User: I want to learn what makes a nanobody better against this target, a nuclear transport factor 2 family protein from Bacteroidota.
Target sequence: MVKFACKTTCGNAPKKRFLLEFNKAFAEVVIDFMINSVSDNFEWVLVGDKSIQGKENFKAALETMKAYPSKEMILMNIITHGREAAVQGQLLLNDGSRYSFADIYTFTNAKGTEISRLVSHVIKLE
Starting nanobody sequence: QVQLQESGGGLVQPGGSLRLSCAASGTDVNLLSMGWYRQAPGKERELVASILLKFFTKYAESVEGRFTISRDNVKNTLYLQMNSLKPEDTAMYYCRDDLTGSWGQGTQVTVSS

The predicted pose of the binder on its target:
């Protein structure tokens, strides 16, 4: 069971509620939810590393993440504007390692919750 | 399919250093989670270190602080920097791609005075 907390007004808009659930699903590795939340041409850009293109490759990445189970996730900021959003938080893995992240989301349109692009900035903390 | 080729093993004195390399090749190579494993004679193969992308790393307790796993996205190559080597690090070292389950053929590391 992943301990999950949100330290901002995470539920006061449909896109914010979706982003809360999407990040919770990421921490819990709920692959079906994650895959159904992205477009066919989805791109996941991991800054300083590589980009992951398409649902098939995204699913493969999520499958390998099961070997790095999360213990706790804290969302600190969720900001939405039109087709774009930002989520900032921290992730603690079961092995004790900690990561800070700031992710930029692009949705396929302003009113839906389908993600076309995710740009992740991830820094390992001490 | 991914083909993995390790190199960099050899004979080294206690306290020495070695750098292992694992070159990945094949069609549609998509390296996400990779790891180094080792097997000493008469023992089971054990995880030494693993890396997901460039960020999430794990180390066996026996090597933490001495070994560093890293990767080069341009060369599709996984590395293991081994410092302060001890006789108990003597083993055949294998590279693994977790996505495909593929293993390399191994490279021997022998730490002996």
């Amino acid at each position: 069971m992943v301990k999950f907390a949100c330290k901002t007004t995470c539920g006061n808009a449909p896109k914010k509620r979706f982003l809360l659930e999407f990040n919770k699903a990421f921490a819990e590795v709920v692959i079906d939810f994650m895959i159904n939340s992205v477009s066919d041409n989805f791109e996941w850009v991991l800054v300083g590393d590589k980009s992951i293109q398409g649902k098939e490759n995204f699913k493969a990445a999520l499958e390998t993440m099961k070997a790095y189970p999360s213990k706790e996730m804290i969302l600190m900021n969720i900001i939405t504007h039109g087709r774009e959003a930002a989520v900032q938080g921290q992730l603690l893995l079961n092995d004790g390692s900690r990561y800070s992240f700031a992710d930029i989301y692009t949705f396929t349109n302003a009113k839906g919750t389908e993600i076309s692009r995710l740009v992740s900035h991830v820094i390992k903390l001490e | 399919q991914v083909q993995l080729q390790e190199s960099g093993g050899g004979l080294v004195q206690p306290g020495g250093s070695l750098r292992l390399s694992c070159a990945a090749s094949g069609t549609d190579v998509n390296l996400l989670s990779m790891g180094w494993y080792r097997q000493a004679p008469g023992k089971e193969r054990e995880l030494v270190a693993s890396i997901l992308l460039k960020f999430f790393t794990k180390y066996a307790e026996s090597v933490e602080g001495r070994f560093t796993i890293s990767r080069d996205n341009v060369k599709n190559t996984l590395y293991l920097q081994m410092n302060s080597l001890k006789p108990e690090d003597t083993a055949m070292y294998y590279c693994r791609d977790d996505l495909t389950g593929s293993w390399g053929q191994g490279t021997q590391v022998t730490v002996s005075s």
Where does the nanobody sit, and what holds it there?

Expert: All the structures here, and every ranking up or down, are computed estimates, not measurements; whether any of these designs binds is unknown. Residues are numbered straight along each chain, so the nanobody numbers follow no antibody scheme.

The modelled site is a largely greasy patch with a charged edge. On the target, A60, A61, T64 and M65 lie on a helix, L46, L91, L93, Y99 and V122 on strands, and Y68 in a loop. D49 and K50 supply the charge. On the nanobody, CDR1 places L32 against the target's I52, A60 and A61, and S33 against T64, with a hydrogen bond to Y68. CDR2 does most of the work: L52 meets M65 and Y68, L53 meets L46 and K50, F55 meets L46, D49 and V122, and F56 meets Y68 and Y99. K54 lies along D49. Framework R71 sits near K50, a like charge.

User: Take that design as the reference. The first trial makes two substitutions, L31V in CDR1 and F56L in CDR2. What happens?

Expert: With L31V and F56L together, the design ranks worse, so the reference stays. In the reference, L31 makes a backbone hydrogen bond to the target's K50, and F56 lies against Y68 and Y99. The model places neither new side chain reliably, so there are no new contacts to compare. The loss can't be assigned to either substitution.

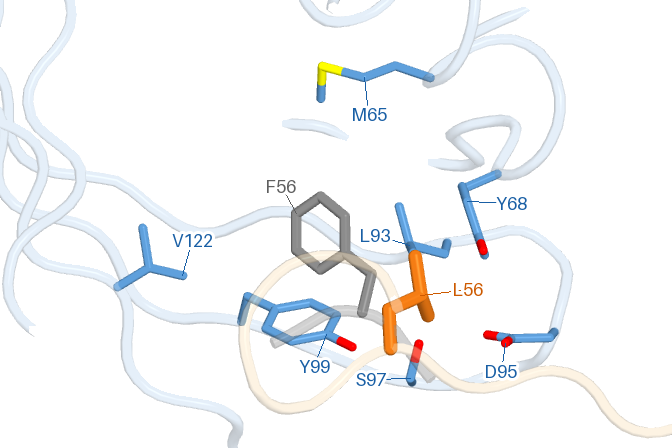
Close-up of F56L, with the old side chain in gray, the new one in orange and target residues including Y68, L93 and Y99 in blue. Throughout, dashed lines are the polar contacts of just the one model drawn; the description keeps to bonds found in a majority of the models.

User: Next, D28G in CDR1 with F56M in CDR2?

Expert: D28G plus F56M ranks better, and both carry forward. M56 keeps the contacts F56 had with the target's Y68 and Y99; a long, flexible, greasy side chain can plausibly stand in for the ring there. Position 28 has no steady target contact before or after. Elsewhere, R71 gains a salt bridge with D49, while L31 loses its backbone hydrogen bond to K50. The pair shares the credit.

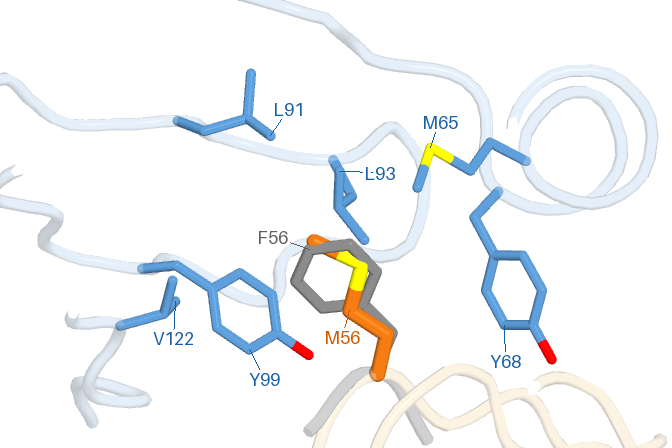
Close-up of F56M near the target's Y68, L93 and Y99.

User: Now F55I in CDR2 and D98F in CDR3?

Expert: The F55I and D98F pair ranks far worse, and the reference is unchanged. F55 was resting on the target's Y99 and V122, with a backbone hydrogen bond to Y99, while D98 only grazed T64. Neither replacement is placed with confidence, so the contacts don't say which substitution does the harm.

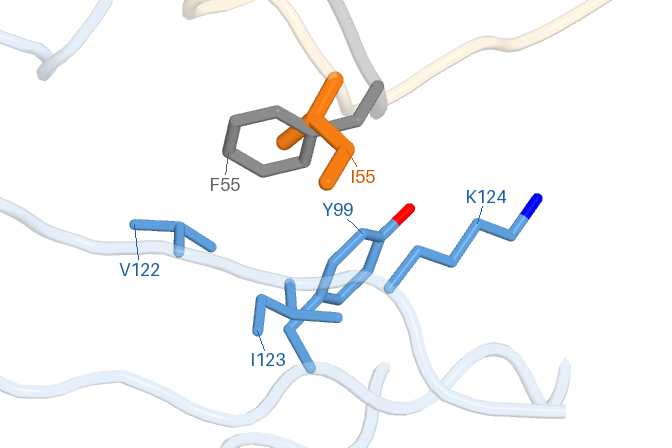
Close-up of F55I beside the target's Y99 and V122.

User: What if F55I comes instead with M56Y and T57Y, all in CDR2?

Expert: F55I, M56Y and T57Y together rank better and become part of the reference. I55 keeps Y99 and V122 and adds L46, still with its backbone hydrogen bond to Y99. Y56 leaves Y99 but now meets the target's M65, Y68, L91 and L93. Y57 touches its surroundings only lightly, as T57 did. A likely reason is the broad aromatic ring of Y56 covering more of the greasy surface, though the three substitutions aren't separated. F55I is evidently tolerated in this company.

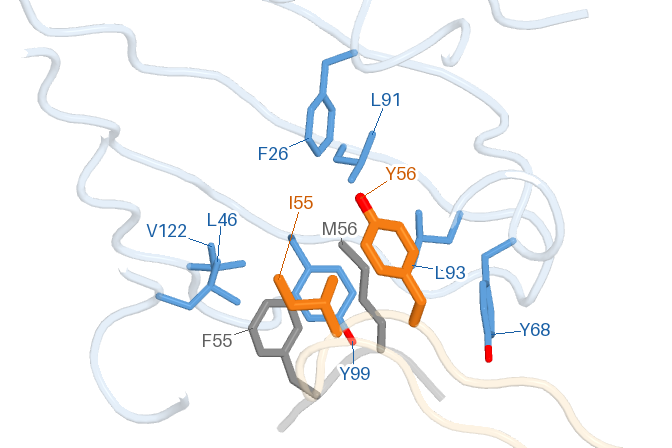
Close-up of F55I and M56Y with the target's L46, Y68, L91, L93, Y99 and V122.

User: And D98F by itself?

Expert: D98F alone ranks far worse, so D98 stays. F98 touches the target's T64 no more firmly than D98 did. Around it, L52 trades M65 for T64, S33 loses T64, and N30 loses a backbone hydrogen bond to K50, although L32 gains L46 and D49. These mixed shifts don't account for so large a drop.

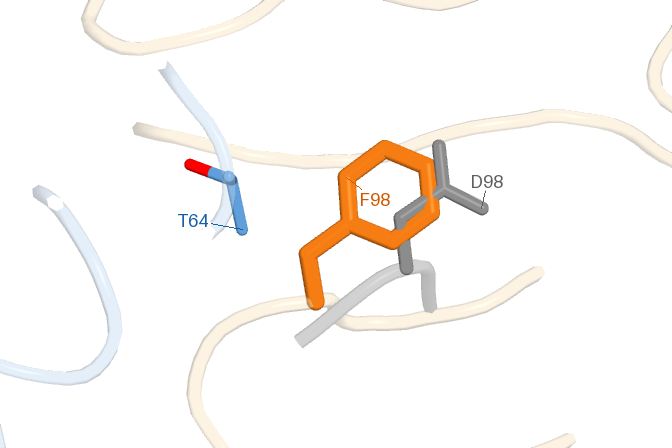
Close-up of D98F next to the target's T64.

User: Then D98F again, this time with L52V in CDR2?

Expert: L52V with D98F ranks better, and both are carried forward. V52 reaches the target's T64, M65 and Y68, and F98 now rests properly on T64. Set beside the previous trial, this isolates L52V: with F98 present, valine at 52 turns a large loss into a gain. Valine is smaller than leucine, so it may leave room for the phenylalanine. The modelled interface improves despite lost backbone hydrogen bonds from K54 to D49 and from I55 to Y99.

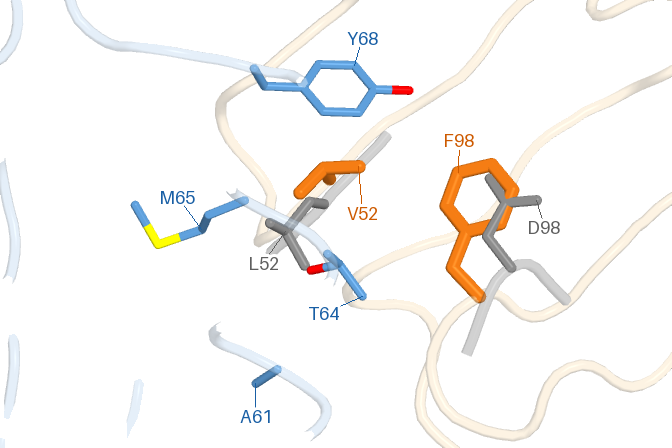
Close-up of L52V and D98F around the target's A61, T64, M65 and Y68.

User: What do I55E and Y56M do to this new reference?

Expert: I55E and Y56M together rank far worse, and the reference holds. I55 was buried against the target's L93, Y99 and V122, and Y56 against M65, Y68 and L93 with a hydrogen bond to S70. Neither new residue has a dependable position. A negative charge suits the greasy pocket around 55 poorly, which is a plausible cause, but Y56M may contribute too.

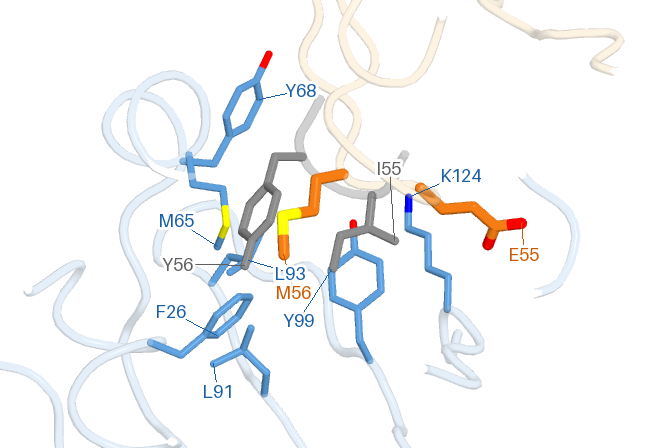
Close-up of I55E and Y56M facing the target's M65, Y68, L93 and Y99.

User: Next come V29P in CDR1, L53G in CDR2 and F98R in CDR3.

Expert: V29P, L53G and F98R as a set rank worse, so none is kept. G53 has no side chain to replace L53's contacts with the target's W44, A61 and M65, a probable part of the loss. P29 drops V29's backbone hydrogen bond to K50. R98, by contrast, stays on T64 and adds a hydrogen bond to Y68, so its contacts alone look no poorer. The three effects can't be divided.

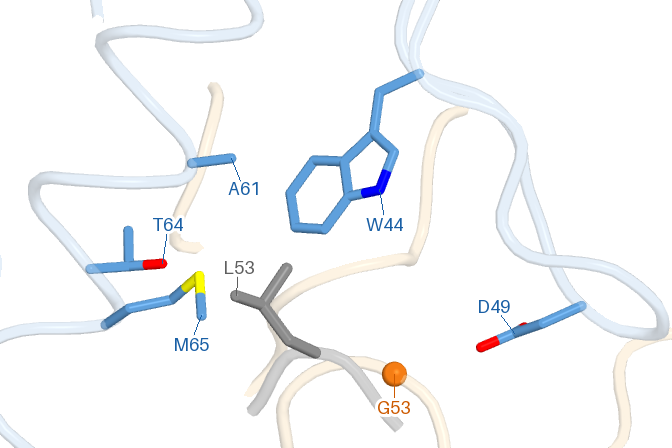
Close-up of L53G by the target's W44, A61 and M65.

User: Y56P, as a single substitution?

Expert: Y56P ranks far worse, and Y56 remains. Here the loss belongs to one position. Y56 touches the target's M65, Y68 and L93 and hydrogen-bonds to S70, while P56 isn't placed reliably. Proline is small, rigid and has no hydroxyl, so it probably can't replace those contacts.

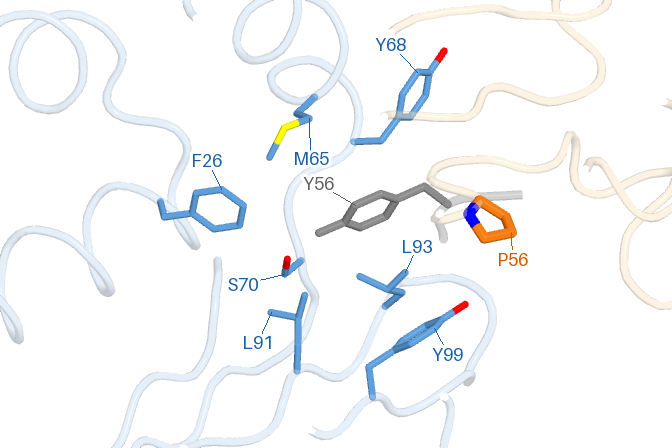
Close-up of Y56P among the target's M65, Y68, S70 and L93.

User: What about N30F in CDR1 with K54Q in CDR2?

Expert: N30F and K54Q together rank worse, and the reference stays put. K54 touched the target's L46, hydrogen-bonded to the backbone of V47 and formed a salt bridge with D49; Q54 keeps only contact with D49. Being neutral, glutamine can't form that salt bridge, which may contribute. F30 still makes only slight contact, with K50 and S51, so the larger side chain gains little.

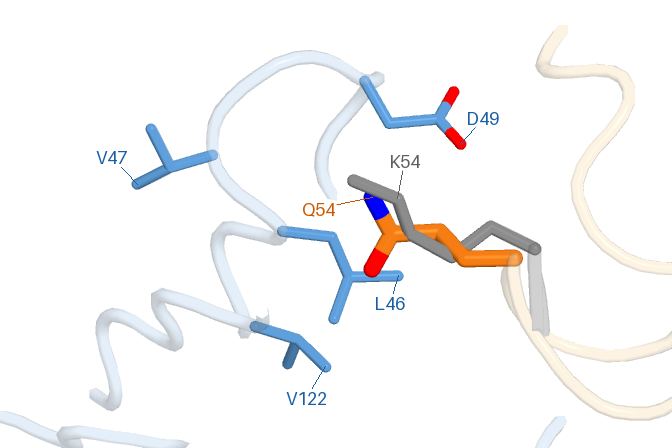
Close-up of K54Q near the target's L46, V47 and D49.

User: And S33L in CDR1, alone?

Expert: S33L ranks better and joins the reference. S33 had contact and a hydrogen bond with the target's T64; L33 gives up the bond but covers both A61 and T64. The larger greasy side chain likely suits this helix face. L32 also extends to K50 and S51, and N30 gains a hydrogen bond to the backbone of S51. K54 loses its salt bridge with D49, yet the modelled interface improves, so that bridge isn't essential.

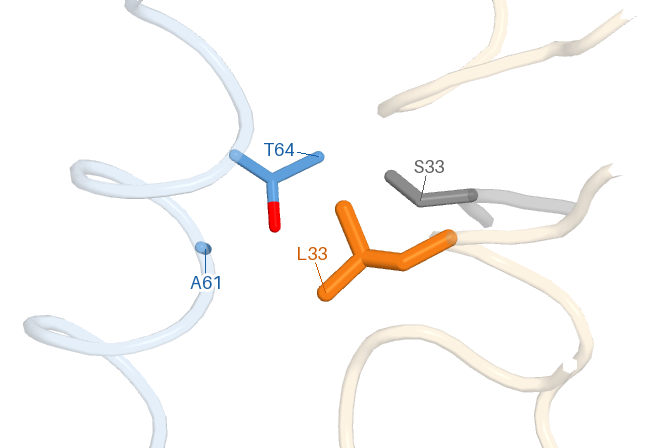
Close-up of S33L against the target's A61 and T64.

User: Now L32D in CDR1 with K54R and Y57T in CDR2?

Expert: L32D, K54R and Y57T together rank far worse, and the reference is unchanged. L32 was spread over the target's D49, K50, S51 and I52, K54 held the backbone of V47, and Y57 only skimmed Y68. None of the replacements settles in a trustworthy position. Aspartate brings a negative charge near D49 and loses leucine's greasy surface, a possible cause, but the trial doesn't isolate it.

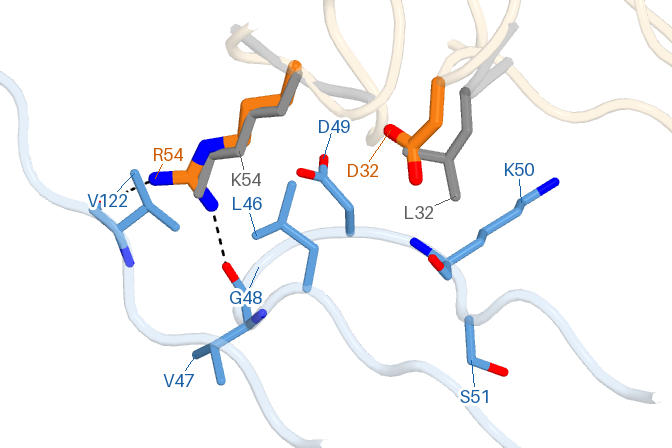
Close-up of L32D and K54R near the target's V47, D49, K50 and I52.

User: V29E in CDR1, with L53Q and Y57W in CDR2?

Expert: The V29E, L53Q and Y57W set ranks far worse, so all three are dropped. L53 had been lying against the target's W44 and M65; V29 and Y57 made only light contact, with K50 and Y68. No new side chain is modelled with confidence. Polar glutamine is a poor match for L53's greasy neighbors, which may matter, but blame stays shared.

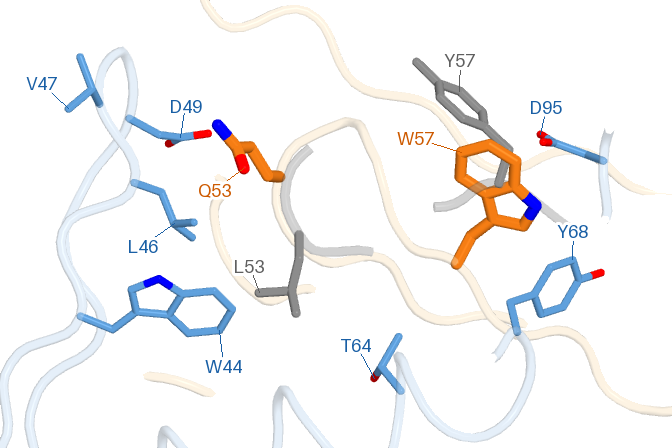
Close-up of L53Q and Y57W around the target's W44, D49 and Y68.

User: V52F and Y57P in CDR2, plus L99D in CDR3?

Expert: V52F, Y57P and L99D in combination rank far worse, and the reference survives. V52 sat on the target's T64 and Y68, and L99 on N57, while Y57 had little contact. The modelled interface deteriorates so much that none of the three is placed reliably. Phenylalanine may simply be too bulky at 52 beside F98, though the other two substitutions could be responsible.

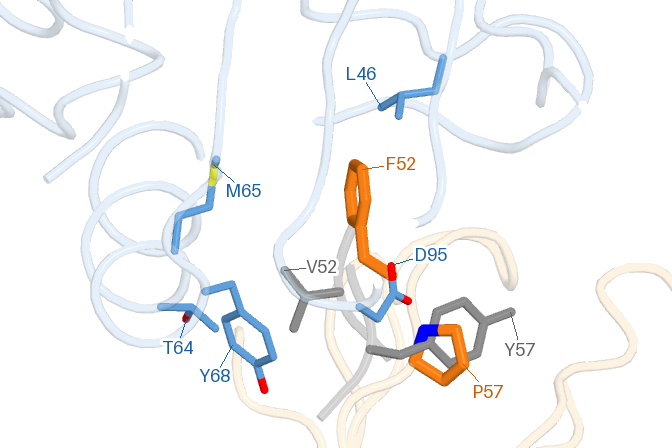
Close-up of V52F and Y57P laid onto the earlier design's pose, with the target's T64, M65 and Y68.

User: V52M in CDR2 with F98D in CDR3?

Expert: V52M with F98D ranks far worse, leaving the reference as it is. M52 keeps the target's T64 and Y68 and even adds M65, but D98 only brushes T64, where F98 had firm contact. Nearby, I55 loses L93 and Y56 loses M65. Swapping an aromatic ring for a small charged group may weaken this corner, but the pair isn't separated.

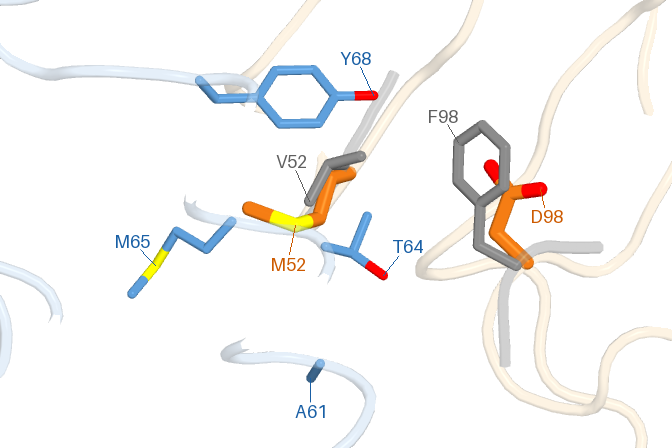
Close-up of V52M and F98D around the target's T64, M65 and Y68.

User: And L32Q in CDR1 with I55F in CDR2?

Expert: L32Q and I55F together rank far worse, and neither is adopted. Q32 keeps the target's D49 and K50 and hydrogen-bonds to the backbone of K50, but loses S51 and I52. F55 keeps Y99 and V122 but loses L93. L33 also comes away from T64, and K58 loses its hydrogen bond to the backbone of A67. Glutamine's polarity may cost greasy contact at 32; the split between the two is unknown.

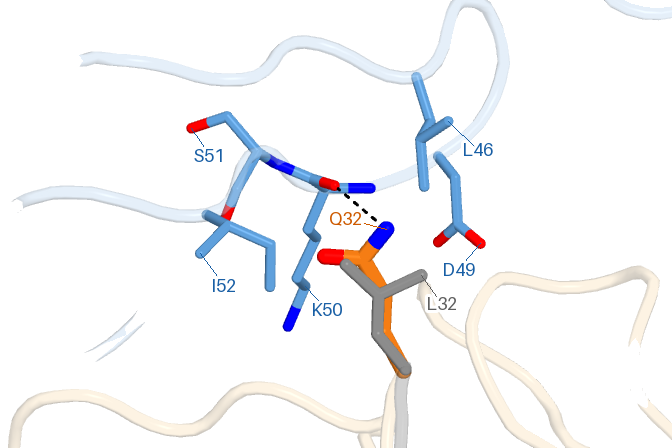
Close-up of L32Q by the target's D49, K50, S51 and I52.

User: Which design is the overall best, then?

Expert: It is the reference as S33L left it, carrying D28G, S33L, L52V, F55I, F56Y, T57Y and D98F relative to the start. It ranks far better than the starting design, and its interface is modelled with confidence.
Final nanobody sequence: QVQLQESGGGLVQPGGSLRLSCAASGTGVNLLLMGWYRQAPGKERELVASIVLKIYYKYAESVEGRFTISRDNVKNTLYLQMNSLKPEDTAMYYCRDFLTGSWGQGTQVTVSS

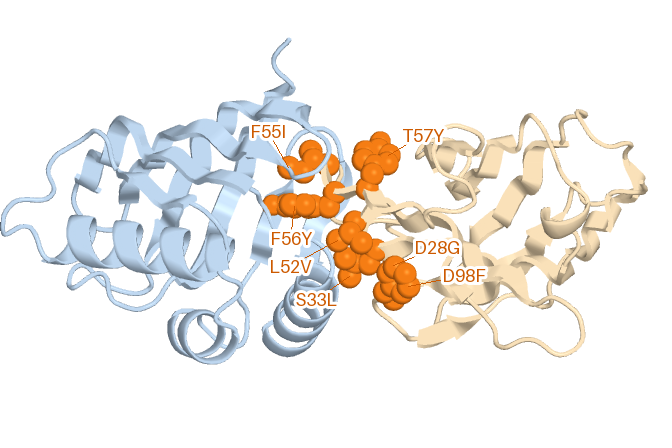
The whole final complex, with the target in pale blue, the nanobody in pale orange and the side chains that differ from the start as orange spheres.

User: So what does this target want from a binder?

Expert: The predictions favor a greasy CDR2 flanked by greasy CDR1 residues. Position 56 wants a large side chain that can cover M65, Y68, L91 and L93: tyrosine serves in the best design, methionine was acceptable earlier, and proline alone is strongly disfavored. Position 55 wants a greasy residue against L93, Y99 and V122; isoleucine works, phenylalanine served in earlier designs, and glutamate is best avoided, though it was tried only alongside Y56M.

Positions 52 and 98 should be chosen together. F98 on T64 fares badly with leucine at 52 and well with valine. Phenylalanine and methionine at 52 both appeared in losing combinations, so their own effects remain uncertain.

In CDR1, leucine at 33 is favored on its own evidence, covering A61 and T64. Leucine at 32 looks valuable across D49 to I52, since aspartate and glutamine both came with large losses, each in company. Leucine at 53, facing W44 and M65, is likewise the safer choice over glycine or glutamine.

At the charged edge, keep K54, which hydrogen-bonds to the backbone of V47, and R71 and N73, which engage D49. Y57 makes little contact, and its replacements were never tested alone, so its role is open. Overall, the predictions favor greasy side chains of fitting size in the center, polar and positive ones near D49, and no acidic groups or proline pushed into the greasy core.